# Editing a minibinder against a retropepsin-like aspartic protease

The target is a retropepsin-like aspartic protease from Cyanophyceae.

Target sequence: SCLRIRLSIVFETRLPWHDWQPNYHVKLKHRDIEMSTTMLVDSGAELSLISFKVGQDLGYALADAESKLLAETIGGRVEYVLRNVEMTIDEHSFIAAVAWLQTNTGGEQLLLGREVVFDKFNIEFRQADEQIIFTWRADN

Starting binder sequence: MRNLVQEALLYARNPDIHVKYYADDRTFEVELKFGDETRVFRYRADEEPPLDEDDREFLREVARN

The predicted pose of the binder on its target:
């Protein structure tokens, strides 16, 4: 392949001592298909990630001969491809690259990672108040 | 991969935690309160936090509650 991206995806599907996970409302759009969903804000993830099913629901398809990328996870290696999706967070819309998983794992976790998103917002996590605050910075 | 500050945040049983991320310089500022002590950790998002052994022991204690 012409580009090799090392993506370190760490899934924490169970944290029995935390009632609050830093989930945030995100609208995803591809062409005429919109989906309002909840994504885990994961500062440890370099790239946002959508599950195989979510990508299908948004209308993405894998091209014939398209090369897949590999990511290392706690559960082993998973394959993914890159797609551009329109994200809307708190009335701000922008295009972001996401990893679209090609492996149907048992988890349906959606991750909001650093690439693009963390360049556009200051982000504050107030765990005691169970609150996340995004402040738009891309216009400045 | 998560750094040691992020790991402490995930495993803390009784967290009094406040995290700020600043897009302009891609920096985290993590405030942790534990017992009578408050510590602030500042580090760039793509670098390891500069932690000495006292910081590491504090973070381990936070993770234990």
């Amino acid at each position: 392949s012409c580009l090799r991206i090392r993506l370190s995806i760490v899934f924490e599907t169970r944290l029995p001592w935390h009632d609050w996970q830093p989930n945030y409302h995100v609208k995803l759009k591809h062409r005429d298909i919109e989906m309002s969903t909840t994504m885990l804000v994961d500062s440890g993830a370099e790239l946002s990630l959508i599950s195989f099913k979510v990508g299908q629901d948004l209308g993405y398809a894998l091209a014939d001969a398209e090369s897949k990328l590999l990511a290392e996870t706690i559960g082993g290696r998973v394959e993914y491809v890159l797609r551009n999706v329109e994200m809307t967070i708190d009335e701000h819309s922008f295009i972001a690259a996401v990893a679209w998983l090609q492996t149907n794992t048992g988890g349906e976790q959606l991750l909001l990672g650093r690439e693009v998103v963390f360049d556009k917002f200051n982000i504050e996590f107030r765990q005691a108040d169970e609150q996340i605050i995004f402040t738009w910075r891309a216009d400045n | 991969m998560r750094n040691l500050v992020q790991e402490a945040l995930l495993y803390a049983r009784n967290p009094d935690i406040h995290v700020k991320y600043y897009a302009d310089d891609r920096t985290f500022e993590v405030e942790l309160k534990f017992g009578d002590e408050t510590r602030v950790f500042r580090y760039r998002a793509d670098e390891e936090p500069p932690l000495d052994e006292d910081d590491r022991e504090f973070l381990r204690e936070v993770a234990r509650n």

All structures and binding effects described here are computed predictions, not experimental measurements.

## Leu10 to Val, Val19 to Phe

What happens when a side chain shrinks in the binder's first helix and another grows in its first strand?

Predicted binding is weaker, so the starting binder remains the parent sequence. Position 10 only grazes the target either way. Phe19 keeps valine's backbone hydrogen bond with target Phe125 and also reaches target Ser43, so an added contact need not mean a better design.

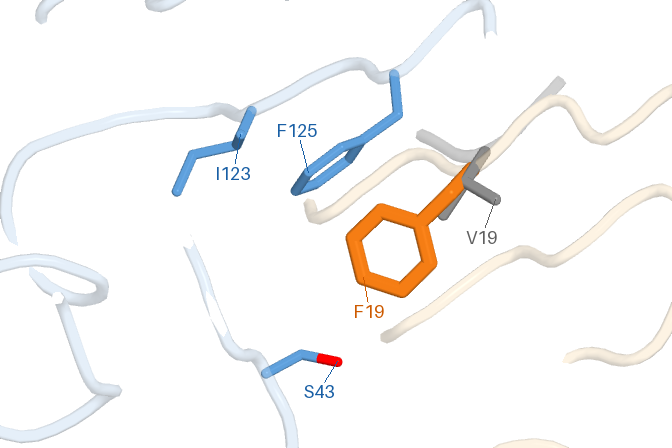
Val19 to Phe, with the old side chain gray, the new one orange, and target Ser43, Ile123 and Phe125 blue. In every panel, a dashed line is a polar contact in that particular model; some don't hold up in repeat predictions, and the text doesn't count them.

## Pro15 to Asn, Tyr21 to Leu

How does the binder respond to replacing a loop proline and a first-strand tyrosine?

The calculation strongly disfavors this mutant and finds no reliable pose. In the parent sequence, Pro15 rests on target Gln127, while Tyr21 lies against target Phe118 and Ile123 and hydrogen-bonds to both backbones. Leucine lacks tyrosine's ring and hydroxyl, a plausible cost, though losing proline's rigidity may contribute.

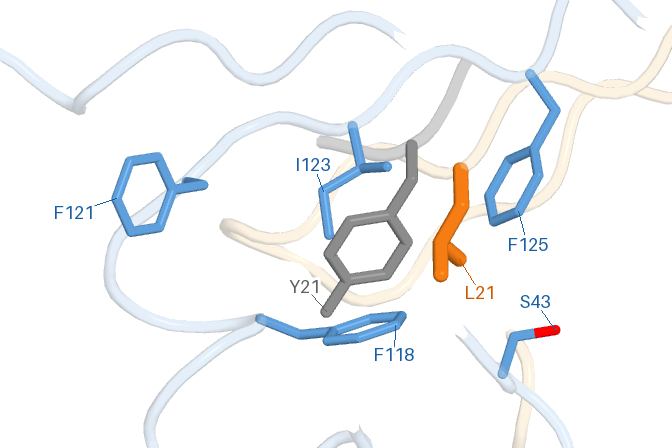
Tyr21 to Leu, with target Ser43, Phe118, Phe121, Ile123 and Phe125.

## Leu10 to Met, Arg13 to Met, Val19 to Leu, Ala23 to Thr

What follows from editing the first helix, first strand and flanking loops together?

Computed binding drops sharply, with no dependable pose. Before the edits, Arg13 lies against target Trp17, Val19 against target Phe125, and Ala23 against target Asp119. Branched threonine might crowd that last site, but no single edit can be blamed.

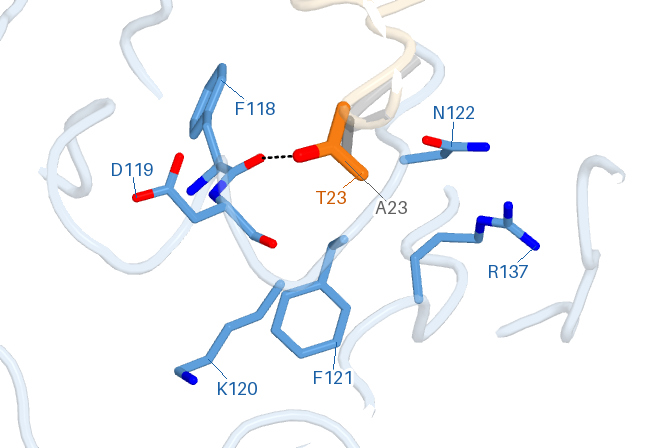
Ala23 to Thr, with target Phe118 through Asn122 and Arg137.

## Leu10 to Ile, Lys20 to His

Do a helix isoleucine and a strand histidine make a difference?

Predicted binding is essentially unchanged, and neither edit is kept. Ile10 turns light contacts into packing against target Glu12 and a backbone hydrogen bond to target His18, without evident benefit. His20 leans on target Glu124 as lysine does, suggesting that a full positive charge is optional there.

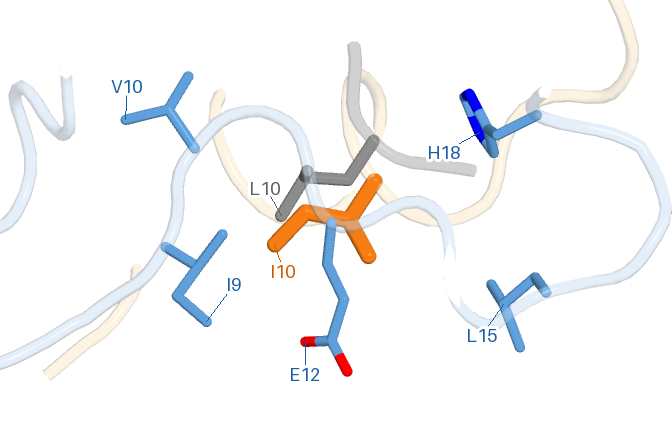
Leu10 to Ile, with target Ile9, Val10, Glu12, Leu15 and His18.

## Tyr21 to Phe, Arg26 to Tyr

What if the first strand gives up a hydroxyl and the second gains a ring?

Computed binding stays about level, and the parent sequence stands. Phe21 still meets target Phe118 and Ile123 but loses the hydrogen bond to the former. Position 26 trades a salt bridge with target Asp119 for a hydrogen bond to target Arg114 and packing against target Arg114 and Phe118. These changes may offset each other.

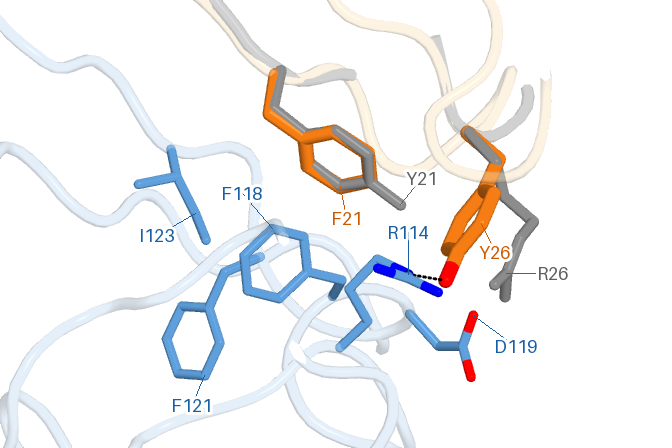
Tyr21 to Phe and Arg26 to Tyr, with target Arg114, Phe118, Asp119, Phe121 and Ile123.

## Asp16 to Asn, Glu47 to Gly

What does removing negative charge from the first strand and a loop do?

Predicted binding is stronger, and this mutant becomes the parent sequence. Local contacts do not explain it: Asp16 only brushes target Ala128, and neither new residue holds a contact. The binder shifts, with Arg13 leaving target Trp17 for a salt bridge with target Glu130, and Ile17 losing its backbone pairing with target Gln127.

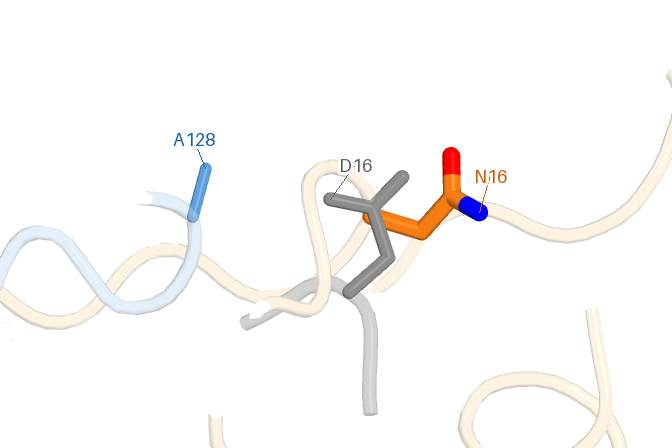
Asp16 to Asn, with target Ala128.

## Pro15 to Gly, Ile17 to Val

How do smaller residues fare where the loop enters the first strand?

Computed binding goes up, and both edits join the parent sequence. Val17 restores backbone pairing with target Gln127, to which the Gly15 backbone also hydrogen-bonds. Extra flexibility and less bulk may let this stretch settle. The pose shifts, breaking the Arg13 salt bridge but bringing binder Val5 and Gln6 onto the target's Val41 to Ser43 segment.

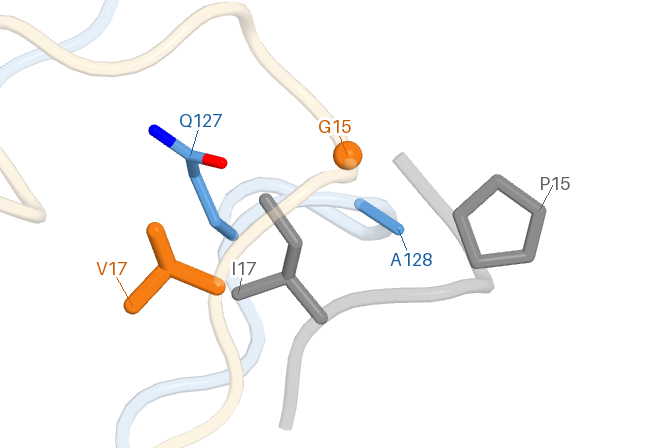
Ile17 to Val and Pro15 to Gly, with target Gln127 and Ala128.

## Glu7 to Pro, Ala12 to Ser, Gly15 to Asn, Ala23 to Ser

What comes of a first-helix proline combined with more polar loops?

Predicted binding is reduced. Position 7 moves from target Leu7, Ser8 and Phe11 to target Asp42, Ser43 and Gly44, while positions 12 and 15 lose backbone hydrogen bonds to target Gln127. Proline, lacking an amide hydrogen, may disturb the helix. An extra hydrogen bond from Ser23 to target Asn122 apparently does not compensate.

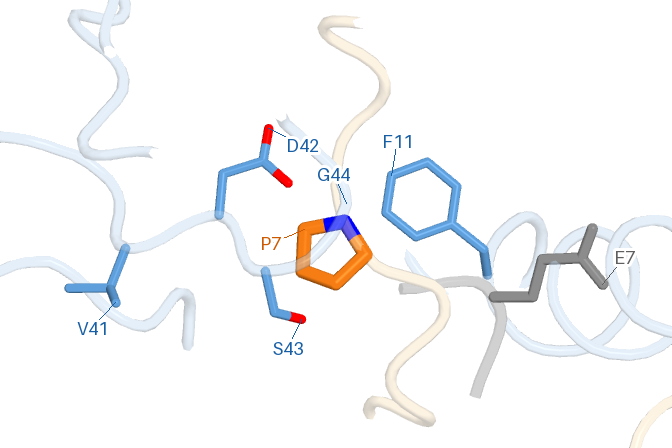
Glu7 to Pro, with the old binder laid onto the new pose, beside target Phe11 and Val41 through Gly44.

## Met1 to Leu, Gln6 to Gly, Tyr11 to Gln, Ala12 to Asn

How does the calculation treat these edits in and around the first helix?

It disfavors them heavily. Position 6 loses hydrogen bonds to the backbones of target Val41 and Ser43, position 11 leaves target Phe11, and position 12 releases target Gln127. Position 1 has no lasting contact either way. Removing an amide and an aromatic ring plausibly unmoors the helix, which glycine may also destabilize.

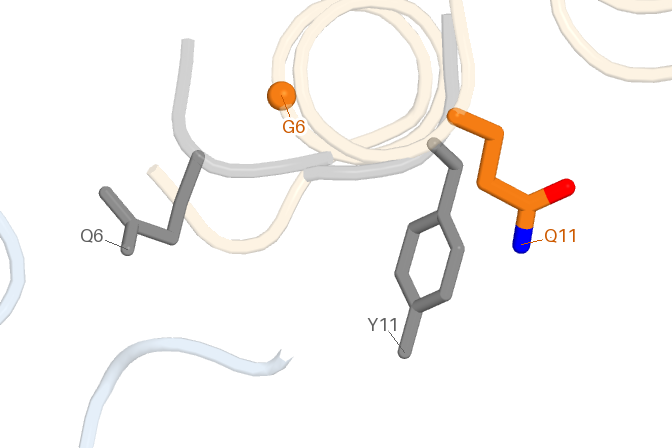
Tyr11 to Gln and Gln6 to Gly, with the old binder laid onto the new pose.

## Val5 to Ala, Gly15 to Val, Tyr22 to Asp, Arg56 to Glu

What is the net effect of edits across both helices, a loop and the first strand?

Predicted binding is improved, making this the parent sequence. The contacts offer little explanation. Ala5 loosens against target Ser43, Val15 loses the backbone hydrogen bond to target Gln127, and positions 22 and 56 still only skim the target. Binder Ala23 does regain contact with target Asp119.

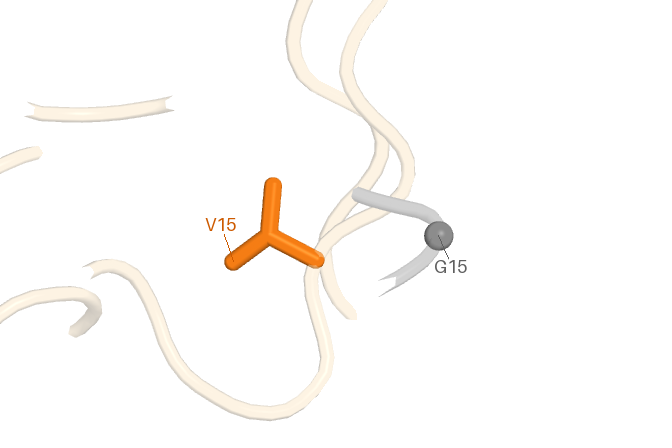
Gly15 to Val, with the old binder laid onto the new pose.

## Val19 to Phe, Asp22 to His, Glu48 to Met, Glu56 to His

What if the strand phenylalanine returns while three acidic residues are replaced?

Predicted binding is much weaker. Phe19 again adds contact with target Ser43, but the binder shifts, pulling Leu10 off target Pro22 and Tyr11 off target Phe11. The other edited positions make little or no contact. Both Phe19 mutants are disfavored, hinting that the ring is too bulky, although neither isolates it.

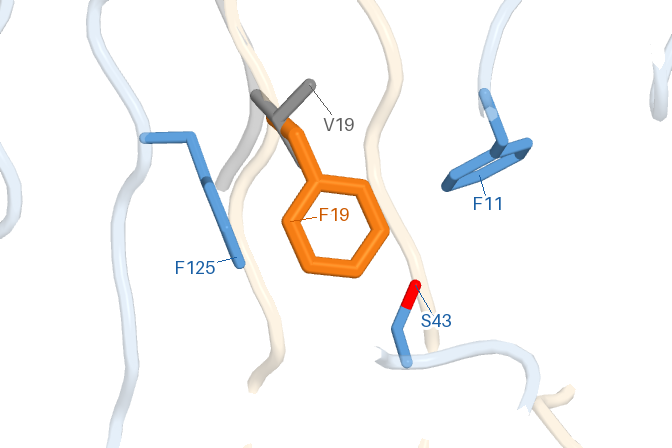
Val19 to Phe, with target Phe11, Ser43 and Phe125.

## Pro50 to Ile, Leu51 to Phe

How do larger hydrophobic residues fare in the loop before the second helix?

They are predicted to weaken binding greatly, and the binder cannot be placed reliably. In the parent sequence, Leu51 nestles against target Leu7, while Pro50 has no stable contact. Phenylalanine may fit that spot poorly, or proline may be needed to shape the loop.

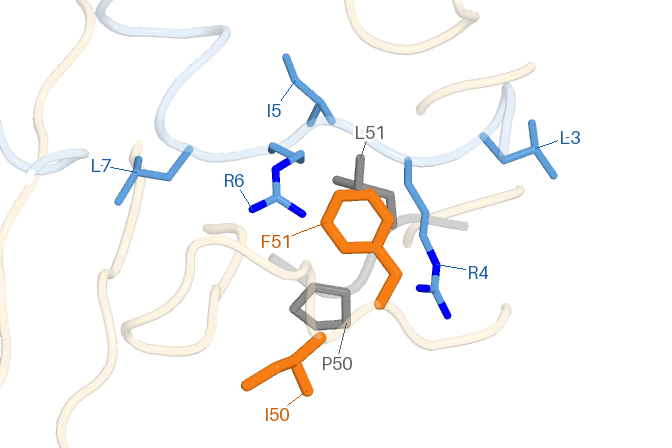
Leu51 to Phe and Pro50 to Ile, with target Leu3 through Leu7.

## Leu10 to Ile, Leu59 to Phe

What happens when a leucine in each helix changes shape?

Computed binding goes down. Ile10 stays against target Pro22 but loses target Gln21 and the backbone pairing with target Trp17. Phe59 gives up leucine's contact with target Ile9. Ile10 appears tolerated in the starting binder, but Leu10 is now more engaged, so either edit could matter.

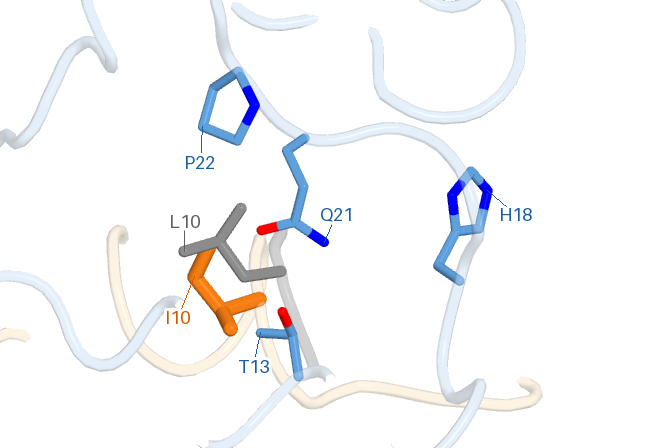
Leu10 to Ile, with target Thr13, His18, Gln21 and Pro22.

## Asn16 to Asp, Val17 to Ala, Asp24 to Glu, Glu56 to Lys

Does editing around both ends of the first strand, with a second-helix charge reversal, matter?

Predicted binding is about the same despite a shifted pose, and the parent sequence is retained. Ala17 loses packing against target Gln127 but keeps the backbone pairing, while Asp16 gains a hydrogen bond to target Ala128. Glu24 preserves the salt bridge with target Arg137, and position 56 loses only a glancing contact.

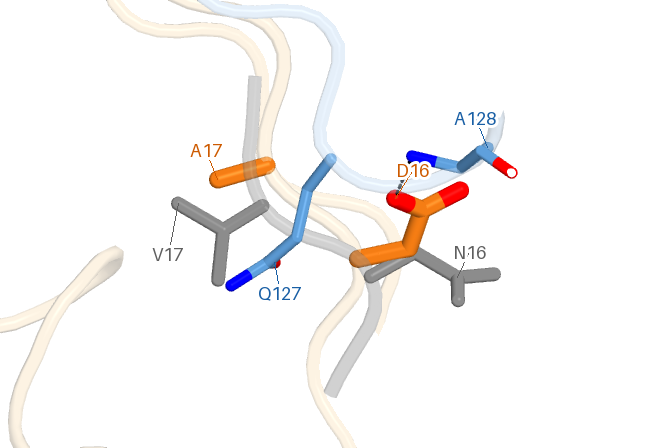
Val17 to Ala and Asn16 to Asp, with target Gln127 and Ala128.

## Ala8 to Leu, Tyr21 to Trp, Asp22 to Asn, Ala23 to His

What does extra bulk do in the first helix and around the first strand's end?

This mutant is disfavored by the calculation. Trp21 keeps tyrosine's partners and adds target Phe121 and Asn122, His23 adds target Arg137, and positions 8 and 22 remain peripheral. These contacts do not explain the decline, though larger side chains could introduce strain.

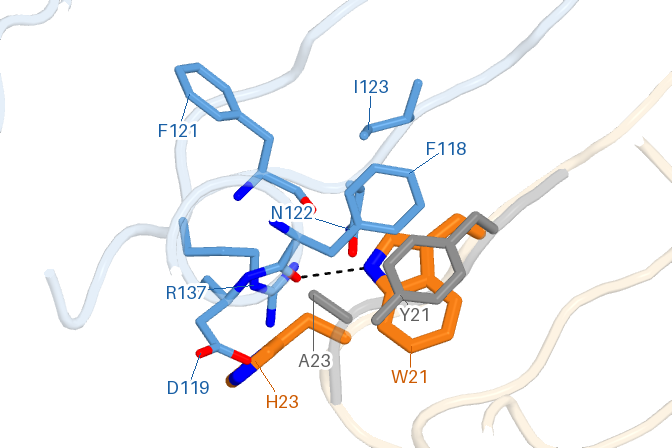
Tyr21 to Trp and Ala23 to His, with target Phe118, Asp119, Phe121 through Ile123, and Arg137.

## Ala12 to Gly, Leu59 to Ala

What results from trimming side chains in a loop and the second helix?

Predicted binding is greatly reduced, with no trustworthy pose. In the parent sequence, Ala12 only brushes target Phe11 and Trp17, whereas Leu59 sits against target Ile9. Both mutants replacing Leu59 are disfavored, suggesting that leucine's size suits this site, though Gly12 may also loosen its loop.

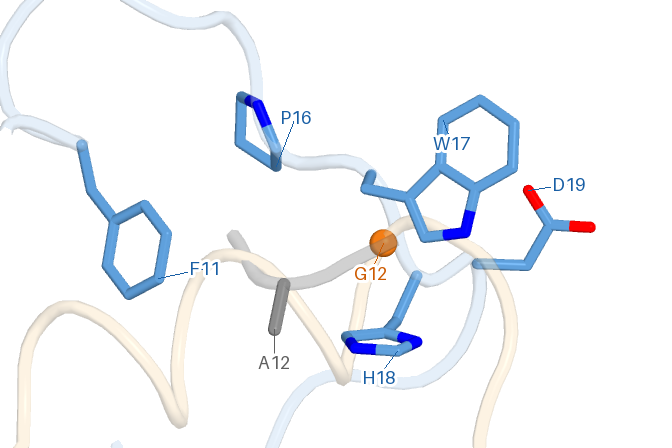
Ala12 to Gly, with the mutant laid onto the earlier pose, beside target Phe11 and Pro16 through Asp19.

## What this target wants from a binder

The best design carries Val5 to Ala, Pro15 to Val (by way of Gly), Asp16 to Asn, Ile17 to Val, Tyr22 to Asp, Glu47 to Gly and Arg56 to Glu. Its predicted binding is far stronger than the starting binder's, and its interface is modelled with confidence.

Best binder sequence: MRNLAQEALLYARNVNVHVKYDADDRTFEVELKFGDETRVFRYRADGEPPLDEDDEEFLREVARN

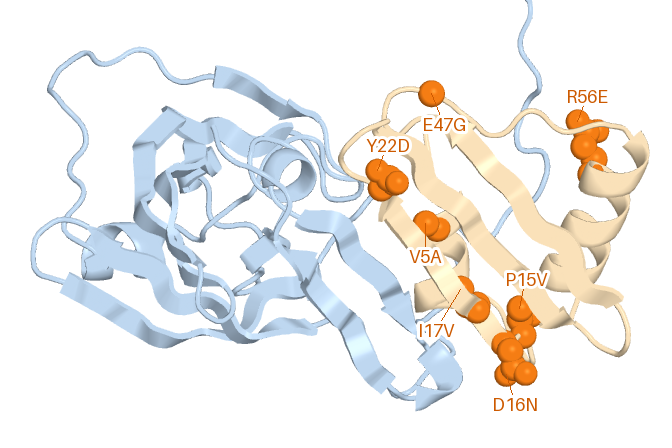
The whole complex, with the target pale blue, the binder pale orange, and side chains that differ from the start as orange spheres.

The predictions favor a binder strand whose positions 17, 19 and 21 pair with the backbones of target Gln127, Phe125 and Ile123. Suitable side chains appear to be valine or alanine at 17, valine at 19, tyrosine or perhaps phenylalanine at 21, and alanine at nearby 23. An acid at 24 pairs with target Arg137, and Arg26 with target Asp119, though the latter bridge seems replaceable.

Beyond the strand, the predictions favor keeping Gln6 as a hydrogen-bond donor to target Ser43, Leu10 against target Pro22, and aromatic Tyr11 against target Phe11. Leu51 and Leu59 supply aliphatic partners for target Leu7 and Ile9.

The calculation disfavors mutants with proline or glycine in the first helix, larger residues at 19 or 23, leucine or tryptophan at 21, or replacements for Leu51 or Leu59. Every mutant combines edits, so these preferences remain inferences. The predicted gains come largely from edits at the interface's margins that leave the pairing at 19 and 21 intact.